Biochemist: This site on the antirestriction protein ArdA mixes many carboxylates with tryptophans and arginines. How does a nanobody cover the rings while finding partners for charges that would otherwise stay in water?

The target is MPNHDRFECQTAIDSDAILHYEGFPGNMASECHINWAWVEGFRRARDEGFRRARDEGCEEAYRLWVDDTGETDFDTFRDAWWGEADSEEAFAVEFVSDTGLLADVPETVALYFDYEAYARDLFLDSFTFIDGHVFRR

The starting nanobody is EVQLVESGGGVVQPGRSLRLSCAASGFTLSKRRISWVRQAPGKGLEWIGDIISGSSISYNPSLKSLVTISRDDSTNTLYLQMNSLRAEDTAIYYCAKGGGGDLDYLGLWGKGTLVTVSS

Predicted starting complex, target first:
């Protein structure tokens, strides 16, 4: 959840403006208002981020990241984005190779390395895999 | 099988321009973040910039006016154009998978290509 008050629940919510944040209790709607200043700020930042994403050819990745994180800052997205992979395991195989995790392990032992289990741990703790894109948590 | 190979280094006179290449094999450059990094004699690693996906390019602010990164997807090759070279640009230049301003996320590295700017 963002660190600022985005809801003053009292009236109908503009679903287009807060679709990813819909979820405040219905019985509290009579006692709060939508913080339109916050909504406008979020919308503006998101629109700016999408404009950059379109210009830089990464709109789908940015959309997936915004949907997953609720963040809007394009540079934060860019720092988190590790690119594309065919699967979590395919990424893990590449990650092990790139980092040299098994470089000092005898080949006869390395052949039994459980890439599926390692991938599961990586994507539980360190990365998110969404529709072919890999993001660092 | 999976590798990055830099080329285009050599001895150049101050004030001249030079274009370095980084040929990738075993993976698709346009699907990863690839960085240019350099190391001058006796100095630590200096991140130059990176490219990820389409044309999303980021540069070290102190080098932004001096360098241009580009990628040719048809040849799976990354380029670093350097202009107005000076003696302080003498370094080994590497390309590497990963990046941003945090060099700790660079995994696969090329062997490097030496650029010497003659005094």

Structural biologist: The structures here are computed rather than measured, so every effect on binding is a prediction too. Numbering runs sequentially along each chain, without an antibody scheme. Each step makes swaps in the best binder so far, which we call the reference.

Biochemist: What does I52W+G107K do?

Structural biologist: Binder Ile52, in CDR2, rests against target Arg78 and Trp81, while Gly107, in CDR3, grazes target Asp98. The pair is predicted to bind far worse. No reliable pose emerges, so crowding by the tryptophan is only a guess.

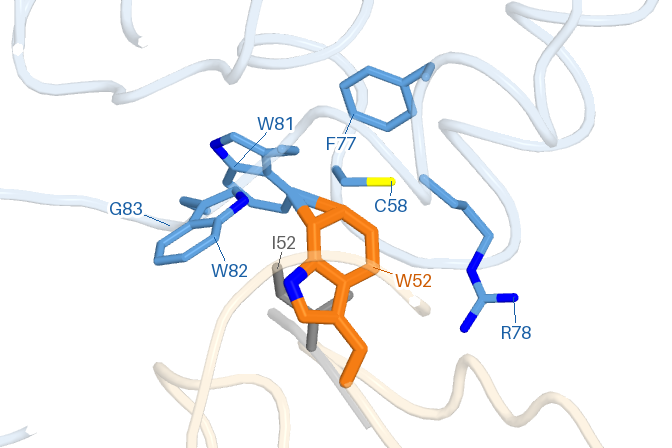
I52W near target Phe77, Arg78 and Trp81, with the old side chain gray, the new one orange and target residues blue. These views use one predicted model apiece and draw its polar contacts as dashes; the text follows the consensus of the predictions, so the two can differ.

Biochemist: And D50Y on its own?

Structural biologist: Binder Asp50, in CDR2, forms a salt bridge and a hydrogen bond with target Arg78. Replacing it is expected to reduce affinity sharply. Tyrosine lies against that arginine and hydrogen-bonds to target Arg78 and Asp79, but these neutral contacts apparently cannot replace the charge pair.

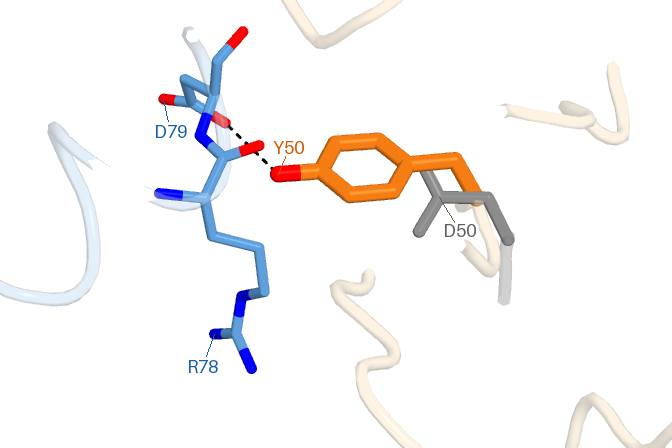
D50Y beside target Arg78 and Asp79.

Biochemist: What about R32K+I52R?

Structural biologist: Binder Arg32, in CDR1, pairs with target Glu94 and hydrogen-bonds to the backbone of target Glu84; Ile52 sits on target Arg78 and Trp81. This variant is expected to be a much weaker binder. It has no dependable placement. An arginine facing target Arg78 could be repelled, though the lysine may share the blame.

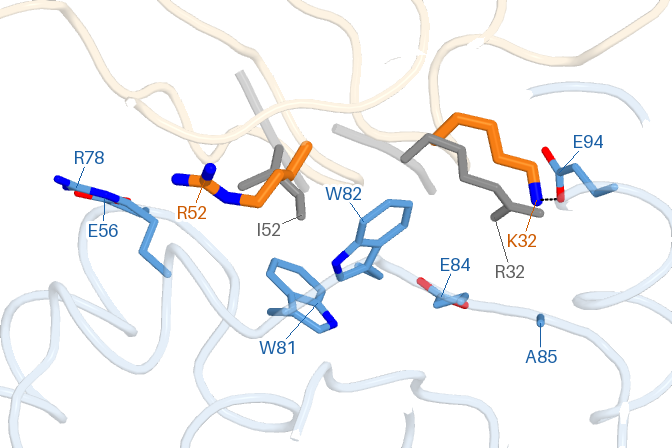
R32K+I52R with target Arg78, Trp81, Glu84 and Glu94.

Biochemist: How does S55G+I57T+G100L+G107A fare?

Structural biologist: Binder Ser55 shares a backbone hydrogen bond with target Glu56. Ile57 and Gly107 brush target Arg78 and Asp98 respectively, and binder Gly100 has no lasting contact. The set is predicted to be very harmful. Position 55 loses its bond, as does binder Arg33 with the backbone of target Trp81, and the other new residues add no contacts. Glycine may loosen CDR2, but no swap is isolated.

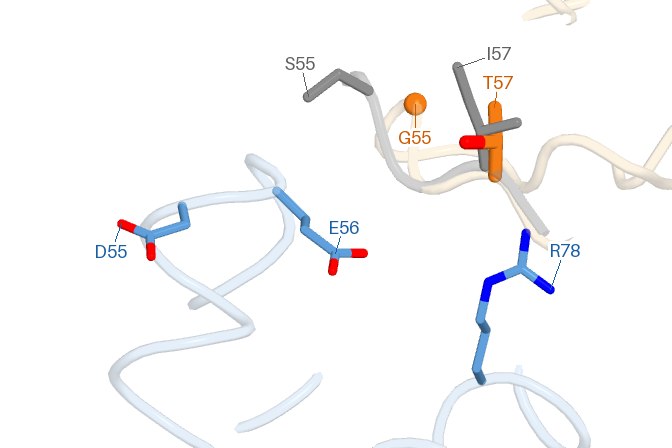
S55G and I57T near target Asp55, Glu56 and Arg78.

Biochemist: Still from the starting sequence, what does R32Y do?

Structural biologist: It removes the arginine that holds target Glu94 and the Glu84 backbone. The swap is expected to enhance affinity and gives us a new reference. Tyrosine hydrogen-bonds to target Glu94, while binder Arg33 settles against target Trp81 and Trp82, bonding backbone to backbone with the latter. Binder Asp50 loses its hydrogen bond but keeps its salt bridge. The ring probably seats CDR1 better by the tryptophans while its hydroxyl satisfies the carboxylate.

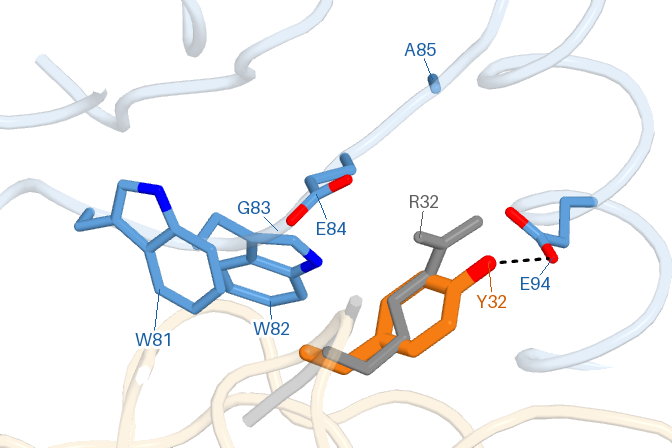
R32Y among target Trp81, Trp82, Glu84 and Glu94.

Biochemist: Then Y32F+D50E+G54I+S55M?

Structural biologist: Binder Tyr32, Asp50 and Ser55 engage target Glu94, Arg78 and Glu56 respectively, and Gly54 skims target Glu56 and Gly57. The combination is predicted to bind much worse, with no trustworthy pose. Losing the hydroxyl, lengthening the acid or crowding the CDR2 turn could each contribute.

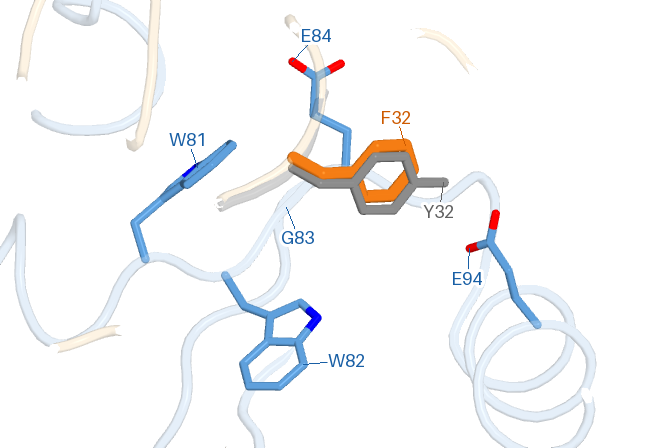
Y32F, overlaid on the reference pose, near target Trp82, Glu84 and Glu94.

Biochemist: What happens in CDR3 with G99V+G101R?

Structural biologist: Binder Gly99 lightly touches target Trp82 and Arg136, while binder Gly101 has no regular partner. This step is predicted to be helpful, and both swaps carry forward. Arg101 forms a salt bridge with target Asp79, and binder Asp104 gains one with target Arg136, although binder Tyr105 leaves target Trp82 and Ser126. The valine makes no persistent contact. The new charge pairs are a plausible cause, but replacing two glycines may also steady the loop.

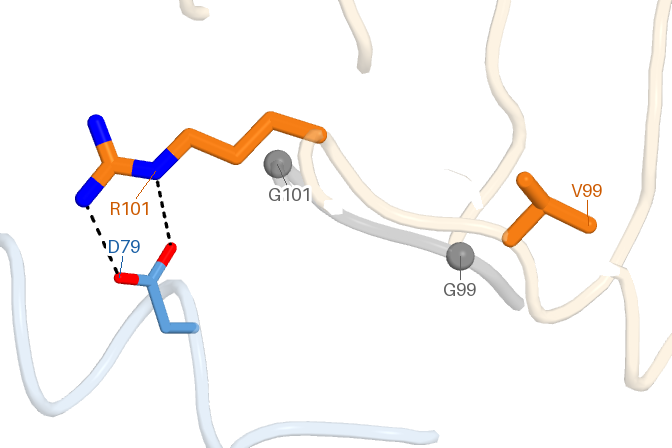
G99V+G101R with target Asp79.

Biochemist: And S53A+I57T+G98S+L106I?

Structural biologist: Binder Ser53 lies on target Trp81. The others make glancing contacts: Ile57 with target Glu56 and Arg78, Gly98 with target Trp82, and Leu106 with target Trp82 and Thr99. The set is predicted to be harmless but no improvement, so the reference stays. Alanine keeps the contact at 53, suggesting that the hydroxyl is dispensable. Ser98 now leans on target Trp82, while binder Arg33 loses its backbone bond there, so small gains and losses may cancel.

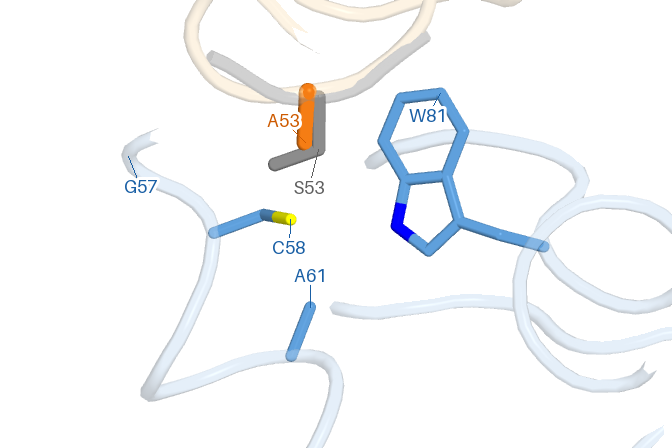
S53A near target Gly57, Cys58, Ala61 and Trp81.

Biochemist: How about I52W+S55K?

Structural biologist: Binder Ile52 now nestles among target Phe77, Arg78 and Trp81, and Ser55 bonds to the backbone of target Glu56. The pair is expected to reduce affinity greatly. No convincing pose appears, as with the earlier variant carrying this tryptophan. That suggests limited room at 52, although neither variant changes it alone.

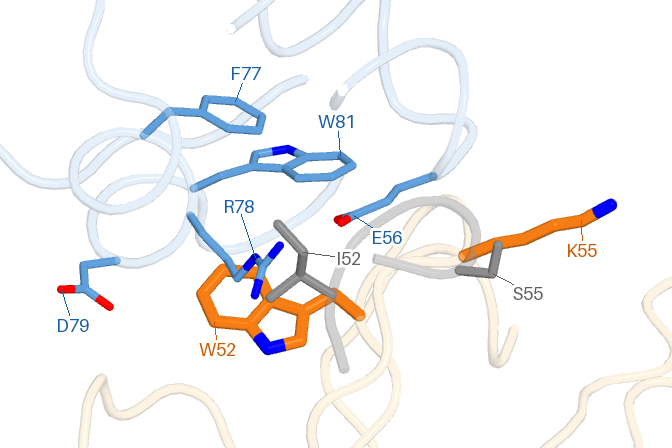
I52W+S55K with target Glu56, Phe77, Arg78 and Trp81.

Biochemist: What does R33F+I52Y give?

Structural biologist: Binder Arg33 hydrogen-bonds to the target backbone at Arg78, Trp81 and Trp82, despite the like charge nearby, and Ile52 fills its niche by target Trp81. The variant is expected to be a weaker binder. It docks differently, with Phe33 on target Trp81, Trp82 and Gly83, and Tyr52 reaching the backbone of target Glu84. Phenylalanine's side chain cannot donate hydrogen bonds, which may combine with bulk at 52 to displace the binder.

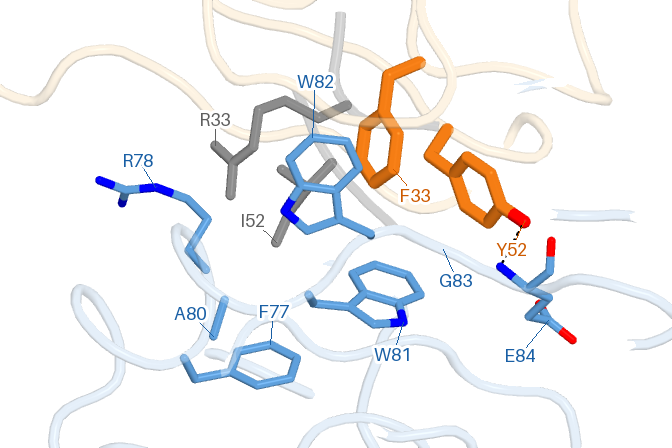
R33F+I52Y among target Arg78, Trp81, Trp82, Gly83 and Glu84.

Biochemist: And I57T+Y105L?

Structural biologist: Binder Ile57 only grazes target Glu56 and Arg78, and binder Tyr105 has no stable contact in this reference. Affinity is expected to stay about the same, and neither swap is kept. Threonine still brushes target Arg78 and leucine finds no partner, so both positions seem peripheral.

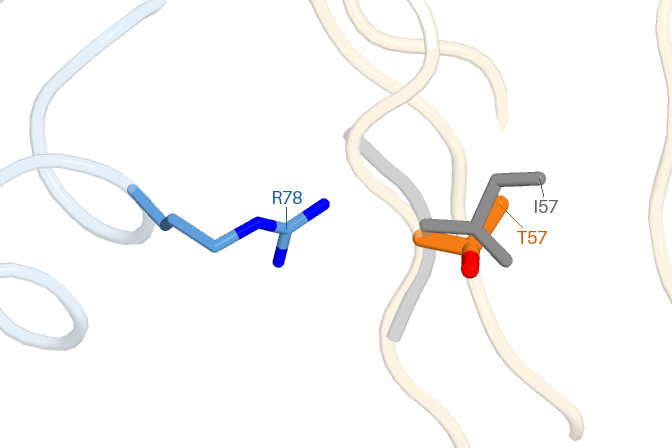
I57T beside target Arg78.

Biochemist: What about D102W?

Structural biologist: Binder Asp102, in CDR3, makes a salt bridge with target Arg136. This single swap is predicted to be severely harmful. Tryptophan lies against target Asp79 instead, and the pose shifts. Despite some new contacts, binder Lys31 and Tyr32 lose their bonds to target Glu84 and Glu94. The lost charge pair, the added bulk or both probably pull CDR1 out of register.

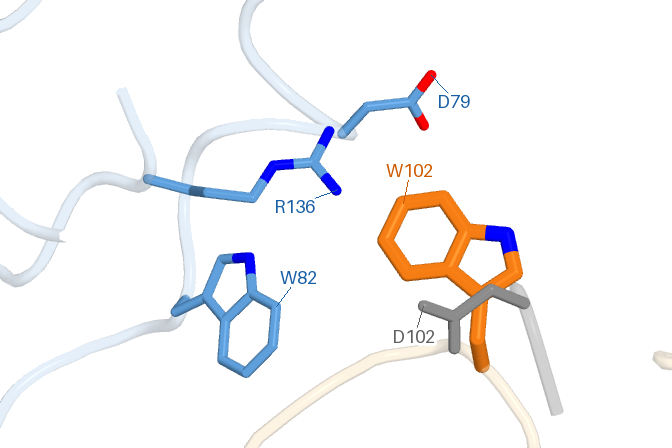
D102W, with the reference binder overlaid on the variant's pose, near target Asp79, Trp82 and Arg136.

Biochemist: How does K31R+I34M+I57T+L106G compare?

Structural biologist: Binder Lys31, in CDR1, rests on target Glu84 and shares a backbone bond with it. Binder Ile34 has no consistent target contact, Ile57 skims target Glu56 and Arg78, and Leu106 skims target Trp82 and Thr99. The result is expected to be a stronger binder, and all four swaps join the reference. Arg31 keeps the old contacts and adds salt bridges to target Glu84 and Asp86, while binder Lys97 gains one to target Glu94. The other new residues touch little or nothing. Arginine's broad charged group plausibly suits the neighboring acids, but the credit belongs to the set.

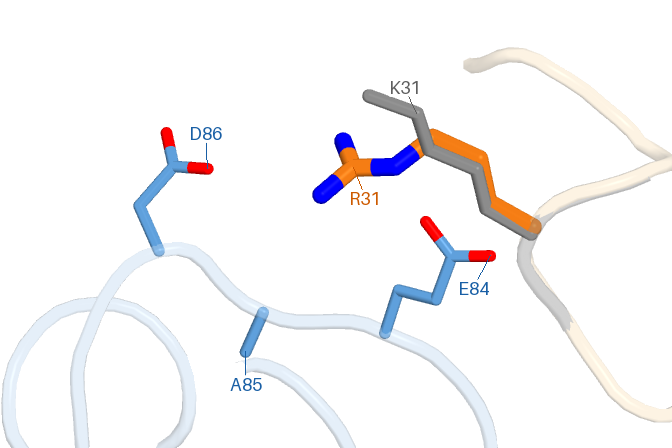
K31R beside target Glu84, Ala85 and Asp86.

Biochemist: What follows from S58H+K97Y?

Structural biologist: Binder Ser58 just reaches target Arg78, whereas Lys97, at the base of CDR3, bridges target Glu94 and Asp98 on a helix. This variant is predicted to bind far worse, and its placement is uncertain. Removing the positive charge between two acids is the likelier cause, though histidine could contribute.

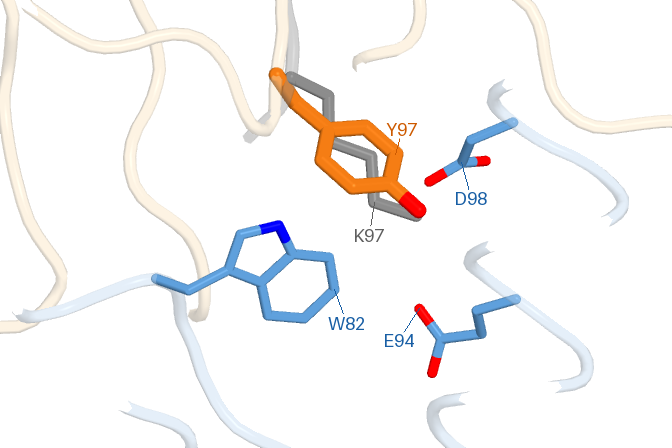
K97Y, overlaid on the reference pose, with target Trp82, Glu94 and Asp98.

Biochemist: And S55N+G98E?

Structural biologist: Binder Ser55 has its backbone bond to target Glu56, and Gly98 sits at the edge of target Trp82. The step is expected to reduce affinity. Asparagine preserves the bond. Binder Glu98 presses against the tryptophan but comes close to target Asp98, and binder Lys97 loses its bridge to target Glu94. Repulsion between the acids may outweigh the added packing.

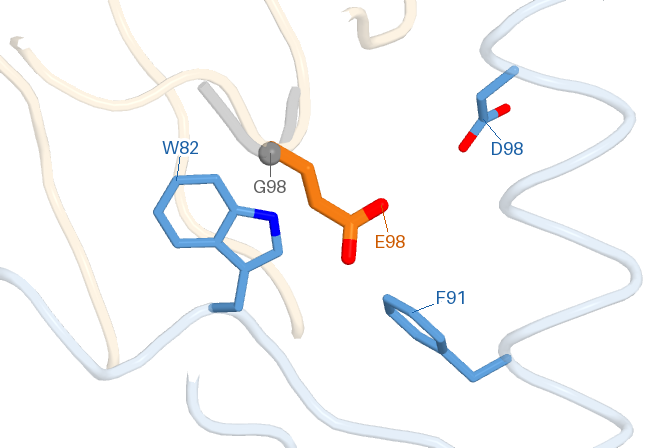
G98E near target Trp82, Phe91 and Asp98.

Biochemist: What does Y32R do in this background?

Structural biologist: Binder Tyr32 lies against target Trp82 and Glu94 and hydrogen-bonds to the latter. The reversal is predicted to be harmful. Arginine recovers its salt bridge to target Glu94 and its bond to the Glu84 backbone, but binder Arg33 loses its packing against target Trp81 and its backbone bond to target Trp82. This mirrors the earlier swap and supports the inference that tyrosine helps position its neighbor.

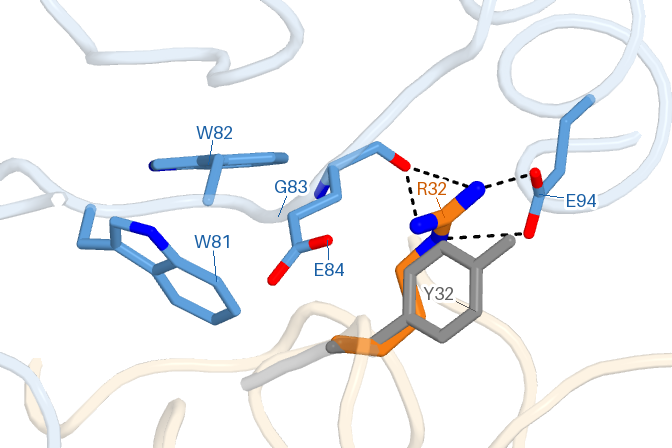
Y32R among target Trp81, Trp82, Glu84 and Glu94.

Biochemist: Which design comes out best overall?

Structural biologist: The one carrying K31R+R32Y+I34M+I57T+G99V+G101R+L106G. It is predicted to bind far better than the start, with a confidently modelled interface.

Its sequence is EVQLVESGGGVVQPGRSLRLSCAASGFTLSRYRMSWVRQAPGKGLEWIGDIISGSSTSYNPSLKSLVTISRDDSTNTLYLQMNSLRAEDTAIYYCAKGVGRDLDYGGLWGKGTLVTVSS

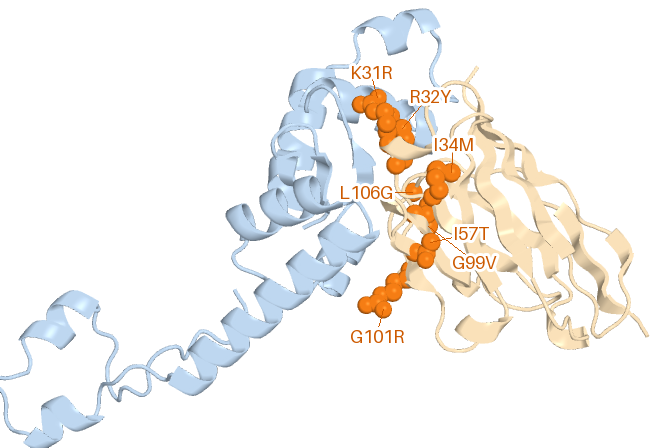
The whole final complex, with the target pale blue, the binder pale orange and side chains that differ from the start as orange spheres.

Biochemist: So what does this target want from a binder?

Structural biologist: The predictions favor charges matched locally around a snug patch on the tryptophans. Positive side chains suit binder position 31, facing target Glu84 and Asp86; 97, facing target Glu94 and Asp98; and 101, facing target Asp79, though that evidence comes from combined swaps. Even on this acidic surface, single swaps support keeping binder aspartates at 50 and 102, opposite target Arg78 and Arg136.

Around target Trp81 and Trp82, the favored binder has tyrosine at 32, a hydrogen-bonding arginine at 33 and a compact hydrophobic isoleucine at 52. Binder positions 53, 57 and 105 appear tolerant of the swaps tried. The predictions argue against large side chains at 52, an acid at 98, and trading a salt bridge at 50, 97 or 102 for an aromatic ring.